Student: The target is a four-helix bundle protein from Anaerolineae: MAKGDELEDRLIDFAVAVLDLCDKLPPTAAGRHVEDQLLRSGTAPAPHYSEARSAESKRDFVHKLRLALKEMNESKVWLKIVVRRNMAPVDEASALLTESQELARILYASIQTTQGRRPNSSDH

The starting binder is a nanobody, numbered sequentially along its chain: QVQLQESGGGLVQAGGSLRLSCAASGSISDFLSMDWDRQAPGKQRELVATISRRGYTNYADSVKGRFTISRDNAKNTVYLQMNSLKPEDTAVYYCNALELLGGASIVRYWGQGTQVTVSS

Predicted complex (target, then binder):
């Protein structure tokens, strides 16, 4: 399996889990607002990453990764709201929040590595 | 792009029943959810019932036990069965559908509404 395949599969699985979680949001104005926002933000990272894998330059690659990271960070906020307001099953929402945090770290690290910023250094 | 058309509204006496229909111009199996909202004169629109792509249903507390949302994918139609109607159910009822488009765009389509009037 190519290196990028594993991350793309995780981002797709995350998007699917967001779709499943949003089915369980309450039938209220708050639930509809969260549904609309989280569906968009949670399903966007996978296609952005897929497009990044076909990028024509490192600059284009980083741009698309930053779009994916931005959407993942927004998803984290909405998932925190879901957990704090008990708007969906807590085990499912908390697991998805944890995955969003890990995926954000991976996307951030990929951007840093591609840009050559802050390489590992023993002078810390 | 997607068109939704409600029908089945009308005048009914308290305690009566009505069945609303919402016909879609495209396949409803592709929508993430389909909902019924209502708006009474001078009030804000409120969500009444929702049905997800996987068949999960939820209802506002005010209609729970009296209203049932369902769908028929073959007819591209969503229904709202309204039983034990009360004067406070008087409103314009709107069908709406949520779709995820390419590029992670979210769009919600709305019908034009159908009037339900419940007389005492």
């Amino acid at each position: 399996m190519a290196k990028g395949d594993e991350l793309e599969d995780r981002l797709i699985d995350f998007a699917v889990a967001v779709l499943d979680l949003c089915d369980k949001l309450p039938p209220t104005a708050a639930g509809r607002h969260v549904e609309d926002q989280l569906l968009r933000s949670g399903t966007a990272p996978a296609p952005h990453y897929s497009e990044a894998r076909s990028a024509e330059s490192k600059r284009d690659f980083v741009h698309k990764l930053r779009l994916a990271l931005k959407e993942m960070n927004e998803s984290k906020v909405w998932l925190k709201i879901v957990v704090r307001r008990n708007m969906a099953p807590v085990d499912e929402a908390s697991a998805l929040l944890t995955e969003s945090q890990e995926l954000a770290r991976i996307l951030y690290a990929s951007i840093q590595t591609t840009q050559g910023r802050r390489p590992n250094s023993s002078d810390h | 792009q997607v068109q939704l058309q409600e029908s089945g509204g009308g005048l009914v006496q308290a305690g009566g029943s009505l069945r609303l229909s919402c016909a879609a111009s495209g396949s409803i199996s592709d929508f993430l959810s389909m909902d019924w909202d209502r708006q009474a004169p001078g009030k804000q629109r409120e969500l009444v019932a929702t049905i997800s792509r996987r068949g999960y249903t939820n209802y506002a507390d005010s209609v729970k036990g009296r209203f049932t949302i369902s769908r028929d994918n073959a007819k591209n139609t969503v229904y709202l069965q309204m039983n034990s109607l009360k004067p406070e159910d008087t409103a314009v009822y709107y069908c709406n559908a949520l779709e995820l488009l390419g590029g992670a765009s979210i769009v919600r389509y709305w019908g034009q509404g159908t009037q339900v009037t419940v007389s005492s």

Tutor: Every structure and binding outcome here is computed, not measured.

Student: Does S33T with L100Y compromise binding?

Tutor: Yes, severely: the prediction finds no reliable complex. Binder Ser33 in CDR1 grazes target Glu35, and Leu100 in CDR3 rests against target Thr43. Both replacements add bulk, so either might crowd the interface.

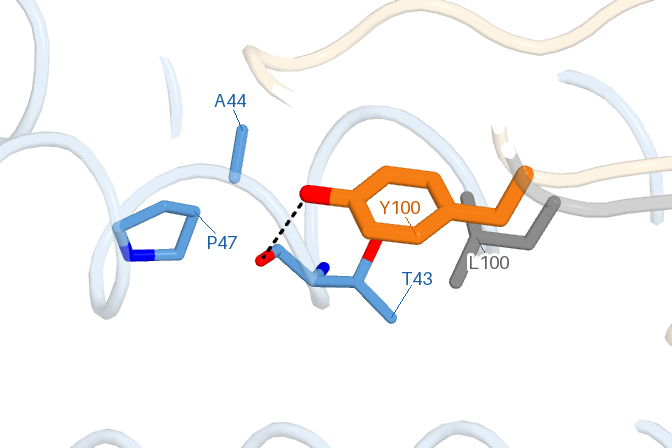
L100Y beside target Thr43, Ala44 and Pro47, with the old side chain gray, the new one orange and target residues blue. Throughout, dashed lines are the polar contacts of just the one model drawn; the discussion ignores those that don't recur across predictions.

Student: In what direction, if any, do T50V and L98S move binding?

Tutor: Sharply downward in the model, with no credible pose. Binder Thr50 in CDR2 makes no lasting contact, while Leu98 in CDR3 packs against target Glu35. A small, polar serine probably cannot replace that packing, though valine may also contribute.

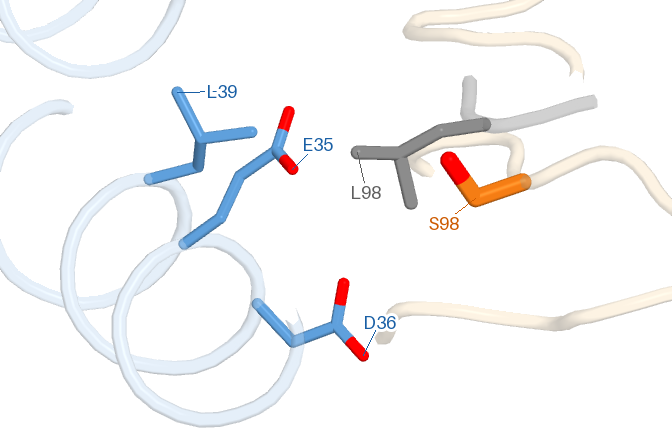
L98S with target Glu35, Asp36 and Leu39.

Student: Is complex formation favored or disfavored by L98I alone?

Tutor: Strongly disfavored, the prediction says, and the pose becomes uncertain. Isoleucine is as large and hydrophobic as leucine but branches nearer the backbone, so the fit against target Glu35 seems to depend on shape.

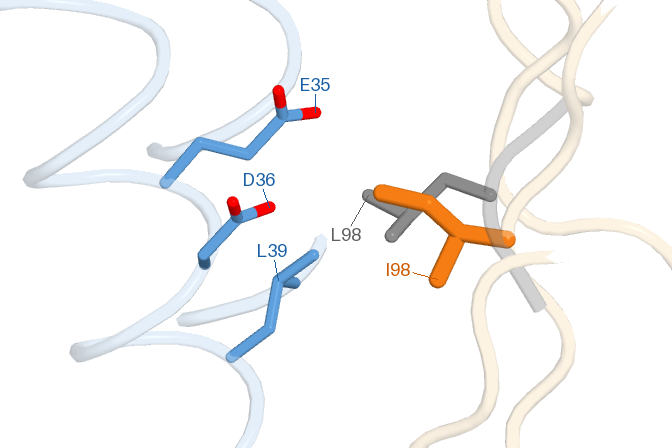
L98I with target Glu35, Asp36 and Leu39.

Student: How do D35N and L100I change binding?

Tutor: They erode predicted binding badly, leaving no trustworthy pose. Binder Asp35 in CDR1 forms a salt bridge with target Arg32, which neutral asparagine cannot do. That is a plausible cause, but the side chain facing target Thr43 changes too.

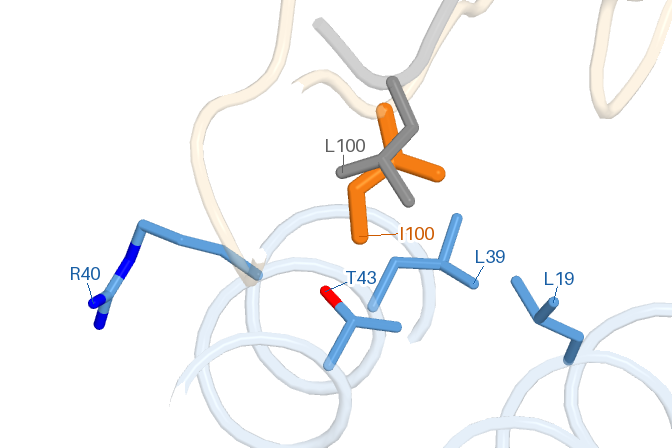
L100I overlaid on the earlier pose, near target Leu19, Leu39, Arg40 and Thr43.

Student: With Y56H and L100R, does the variant bind more tightly or more loosely than the reference, our best design so far?

Tutor: Far more loosely, as modeled, with no convincing placement. Binder Tyr56 in CDR2 lies against target Asp23 and Lys24. Histidine shrinks that ring, while arginine brings a long, charged chain to target Thr43. Their effects cannot be separated.

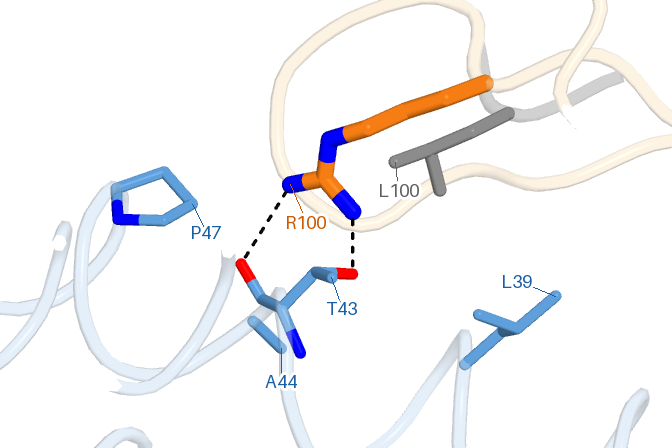
L100R with target Leu39, Thr43, Ala44 and Pro47.

Student: Weaker or stronger with S52L and R108H?

Tutor: Much weaker by prediction, and without a dependable pose. Binder Arg108 in CDR3 packs against target Arg32, despite their like charges, and forms salt bridges with target Glu35 and Asp36. Shorter, mostly neutral histidine would likely lose those bridges. Leucine may also be too big where Ser52, in CDR2, meets target Asp23.

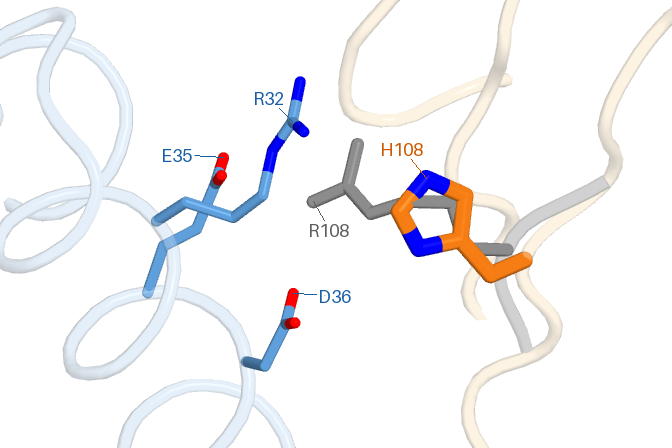
R108H overlaid on the earlier pose, near target Arg32, Glu35 and Asp36.

Student: Do S33A and Y56L compromise binding?

Tutor: Yes, heavily: no convincing complex is predicted. The binder loses a hydroxyl near target Glu35 and an aromatic ring against target Asp23 and Lys24. The contacts do not reveal which matters.

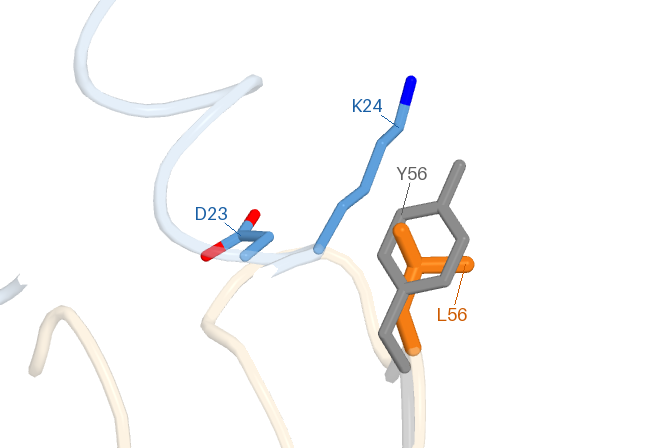
Y56L with target Asp23 and Lys24.

Student: Which way do Y56T and I106E move binding?

Tutor: Far downward in the prediction, with no settled pose. Binder Ile106 in CDR3 packs against target Leu39 and Arg40. Glutamate puts a negative charge on that patch, near target Asp36, which may be costly. Threonine's share is unknown.

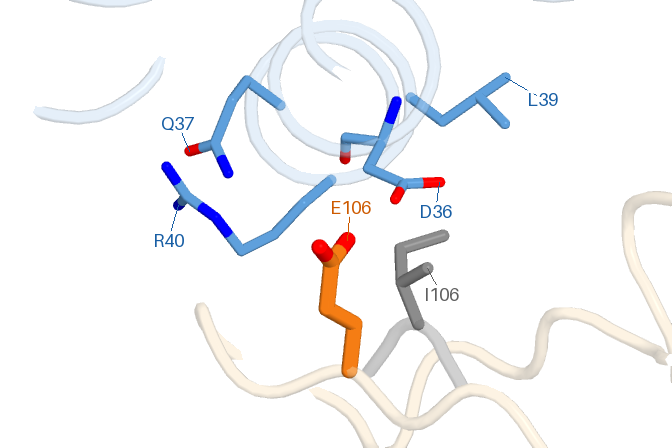
I106E with target Asp36, Gln37, Leu39 and Arg40.

Student: Do S52A and G103P favor or disfavor the complex?

Tutor: They favor it in the model, and this variant becomes the reference. Binder Ala52 keeps serine's contact with target Asp23. In CDR3, Gly103 has no steady partner, whereas Pro103 packs against target Pro47. Binder Leu47 also gains contact with target Arg32, and Ala104 with target Arg40. Proline may stiffen the loop while adding nonpolar surface, but neither mutation is tested alone.

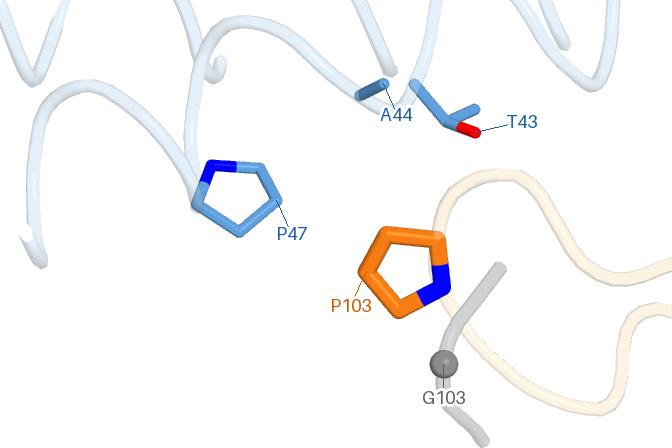
G103P with target Thr43, Ala44 and Pro47, the old binder overlaid on the new pose.

Student: What do L100A and A104K do to binding?

Tutor: They greatly reduce predicted binding, and no reliable pose remains. Binder Leu100 now only brushes target Leu19 and Thr43, while Ala104 packs against target Arg40 and makes a backbone hydrogen bond to Thr43. Lysine could crowd that spot or repel Arg40, and losing leucine may hurt the loop.

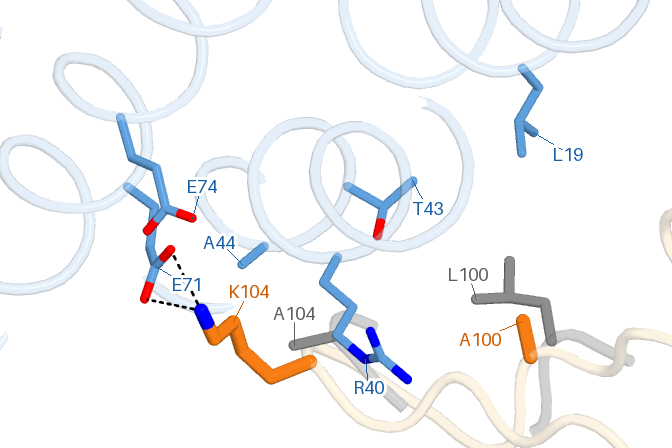
A104K and L100A with target Leu19, Arg40, Thr43, Ala44, Glu71 and Glu74.

Student: Tighter or looser than the reference with L32H and P103G?

Tutor: Much looser, by prediction, with the placement in doubt. Binder Leu32 in CDR1 sits against target Leu19 and Leu39, a hydrophobic patch that presumably suits polar histidine poorly. Restoring glycine also removes the proline that meets target Pro47.

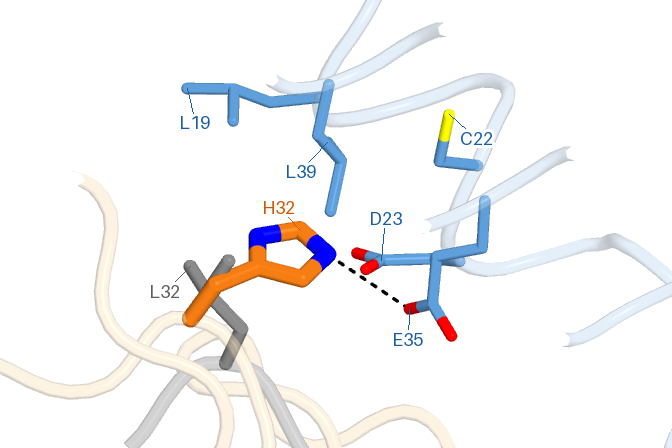
L32H with target Leu19, Cys22, Asp23, Glu35 and Leu39.

Student: Weaker or stronger with Y56I and A104G?

Tutor: Stronger, as computed, so both are carried forward. Binder Ile56 packs against target Lys24 as tyrosine does, so the ring is dispensable here. Gly104 gives up packing against target Arg40 but keeps the backbone hydrogen bond to Thr43. Elsewhere, binder Asn58 gains a hydrogen bond to the backbone of target Asp23, Pro103 reaches target Thr43, and Trp110 meets target Arg32. The binder may be settling closer, though neither mutation can take sole credit.

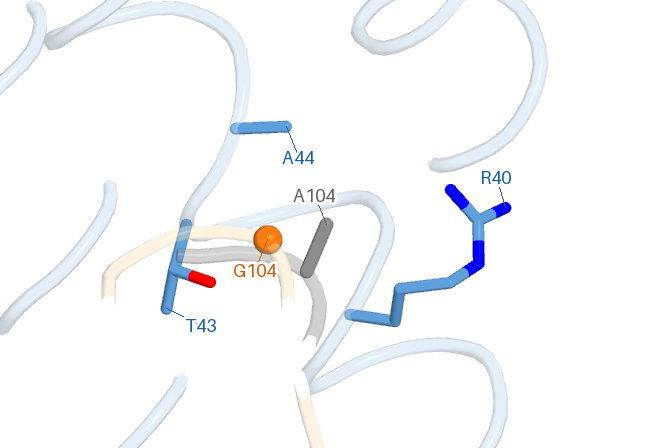
A104G with target Arg40, Thr43 and Ala44.

Student: Does I106T compromise binding?

Tutor: Yes, predicted binding falls. In this reference, binder Ile106 packs against target Asp36. Threonine only skims Asp36, Leu39 and Arg40, and binder Trp110 loses its contact with target Arg32. The position seems to need a larger nonpolar side chain.

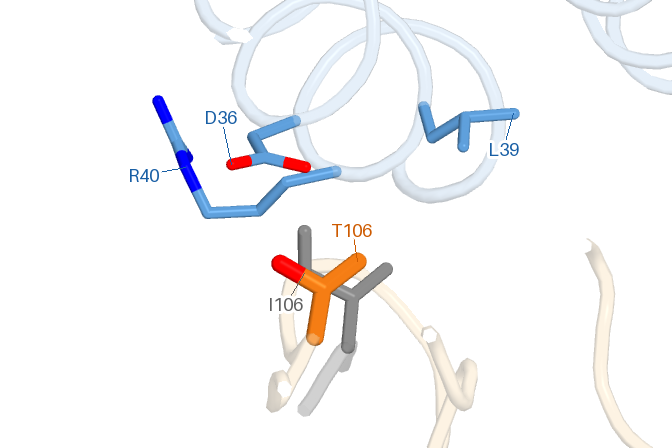
I106T with target Asp36, Leu39 and Arg40.

Student: Which way do S33R and L98F move binding?

Tutor: Steeply downward in the model, with no credible complex. Binder Leu98 now packs against target Glu35 and Leu39, and Ser33 still grazes Glu35. Arginine could in principle pair with that glutamate, but two larger side chains may overfill the space.

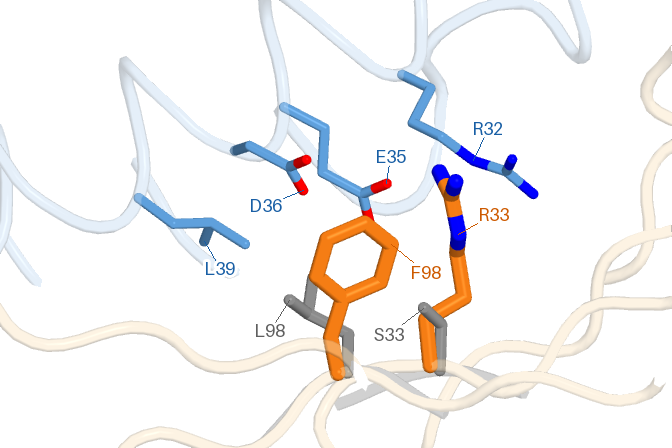
L98F and S33R overlaid on the earlier pose, near target Arg32, Glu35, Asp36 and Leu39.

Student: Is the complex favored or disfavored by N96Y?

Tutor: Strongly disfavored in the prediction. Binder Asn96, at the base of CDR3, makes only faint contact with target Arg32. Tyrosine hydrogen-bonds to that arginine and packs against it, while binder Trp110 loses touch with it. The ring may disturb the arginine's surroundings, but the contacts do not explain so large a drop.

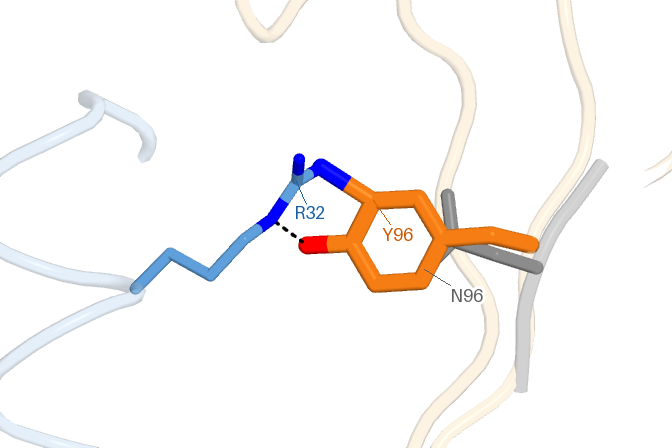
N96Y with target Arg32.

Student: How do R54G and S105A change binding?

Tutor: They leave predicted binding about as it is, and the reference stays. Binder Arg54 in CDR2 loses its salt bridge with target Asp20, and Ser105 in CDR3 loses a glancing contact with target Arg40. Both appear expendable, unless the mutations offset each other.

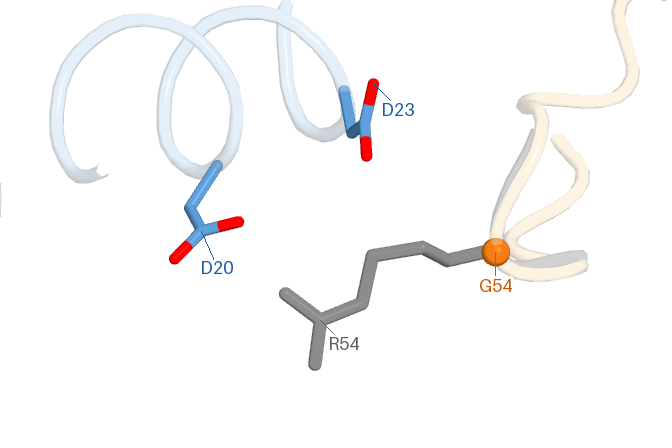
R54G with target Asp20 and Asp23.

Student: Tighter or looser than the reference with N58K?

Tutor: Tighter, the model predicts, so lysine is kept. Binder Asn58 in CDR2 hydrogen-bonds to the backbone of target Asp23 and packs against Pro27. Lysine retains both contacts, packs against Asp23, and adds hydrogen bonds to the backbone of Cys22 and Leu25 and a salt bridge with Glu35. Its long, positive side chain probably suits the carbonyls at this helix end.

Binder Arg54 and Ile56 also gain contact with target Asp23, as does Leu98 with target Asp36. That apparently outweighs binder Leu32, Ala52 and Ile56 parting from target Leu19, Asp23 and Lys24, respectively.

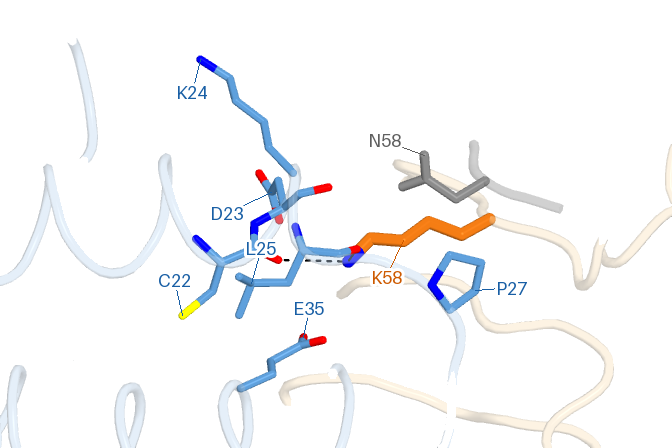
N58K with target Cys22, Asp23, Lys24, Leu25, Pro27 and Glu35.

Student: Which design is best overall?

Tutor: The one carrying S52A, Y56I, N58K, G103P and A104G. It has a confidently modeled interface and is predicted to bind far better than the starting nanobody: QVQLQESGGGLVQAGGSLRLSCAASGSISDFLSMDWDRQAPGKQRELVATIARRGITKYADSVKGRFTISRDNAKNTVYLQMNSLKPEDTAVYYCNALELLGPGSIVRYWGQGTQVTVSS

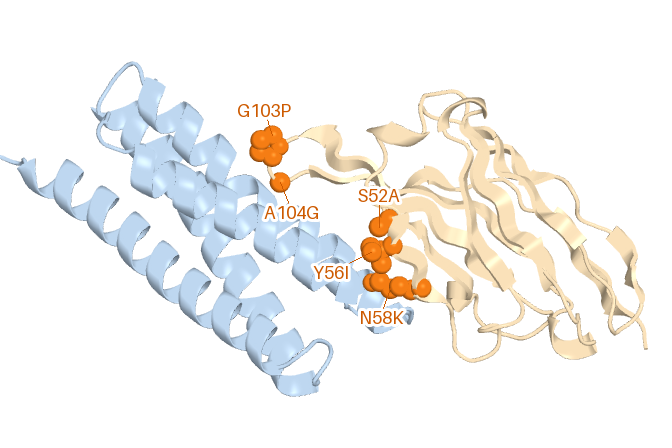
The final complex, with the target pale blue, the binder pale orange and the side chains that differ from the start as orange spheres.

Student: So what does this target want from a binder?

Tutor: The predictions favor complementary charges around fitted nonpolar packing. Target Arg32 pairs with binder Asp35 and Asp37 and is flanked by Leu47 and a compact Asn96. Binder Arg108 pairs with target Asp36, and Lys58 reaches both target Glu35 and the backbone around Asp23.

Along the target's Asp36, Leu39 and Arg40, the predictions favor binder Leu32, Leu98 and Ile106, with the clearest evidence for leucine's shape at 98 and isoleucine's nonpolar bulk at 106. Binder Pro103 against target Pro47, Gly104, Ala52 and Ile56 are favored too, though only as members of paired mutations. Binder Arg54's charge looks optional.

The models argue against reshaping binder Leu98, putting a polar residue at 106 or placing tyrosine at 96. Changes at binder Ser33 and Leu100 also merit caution: every variant containing one fares poorly, although always alongside another mutation.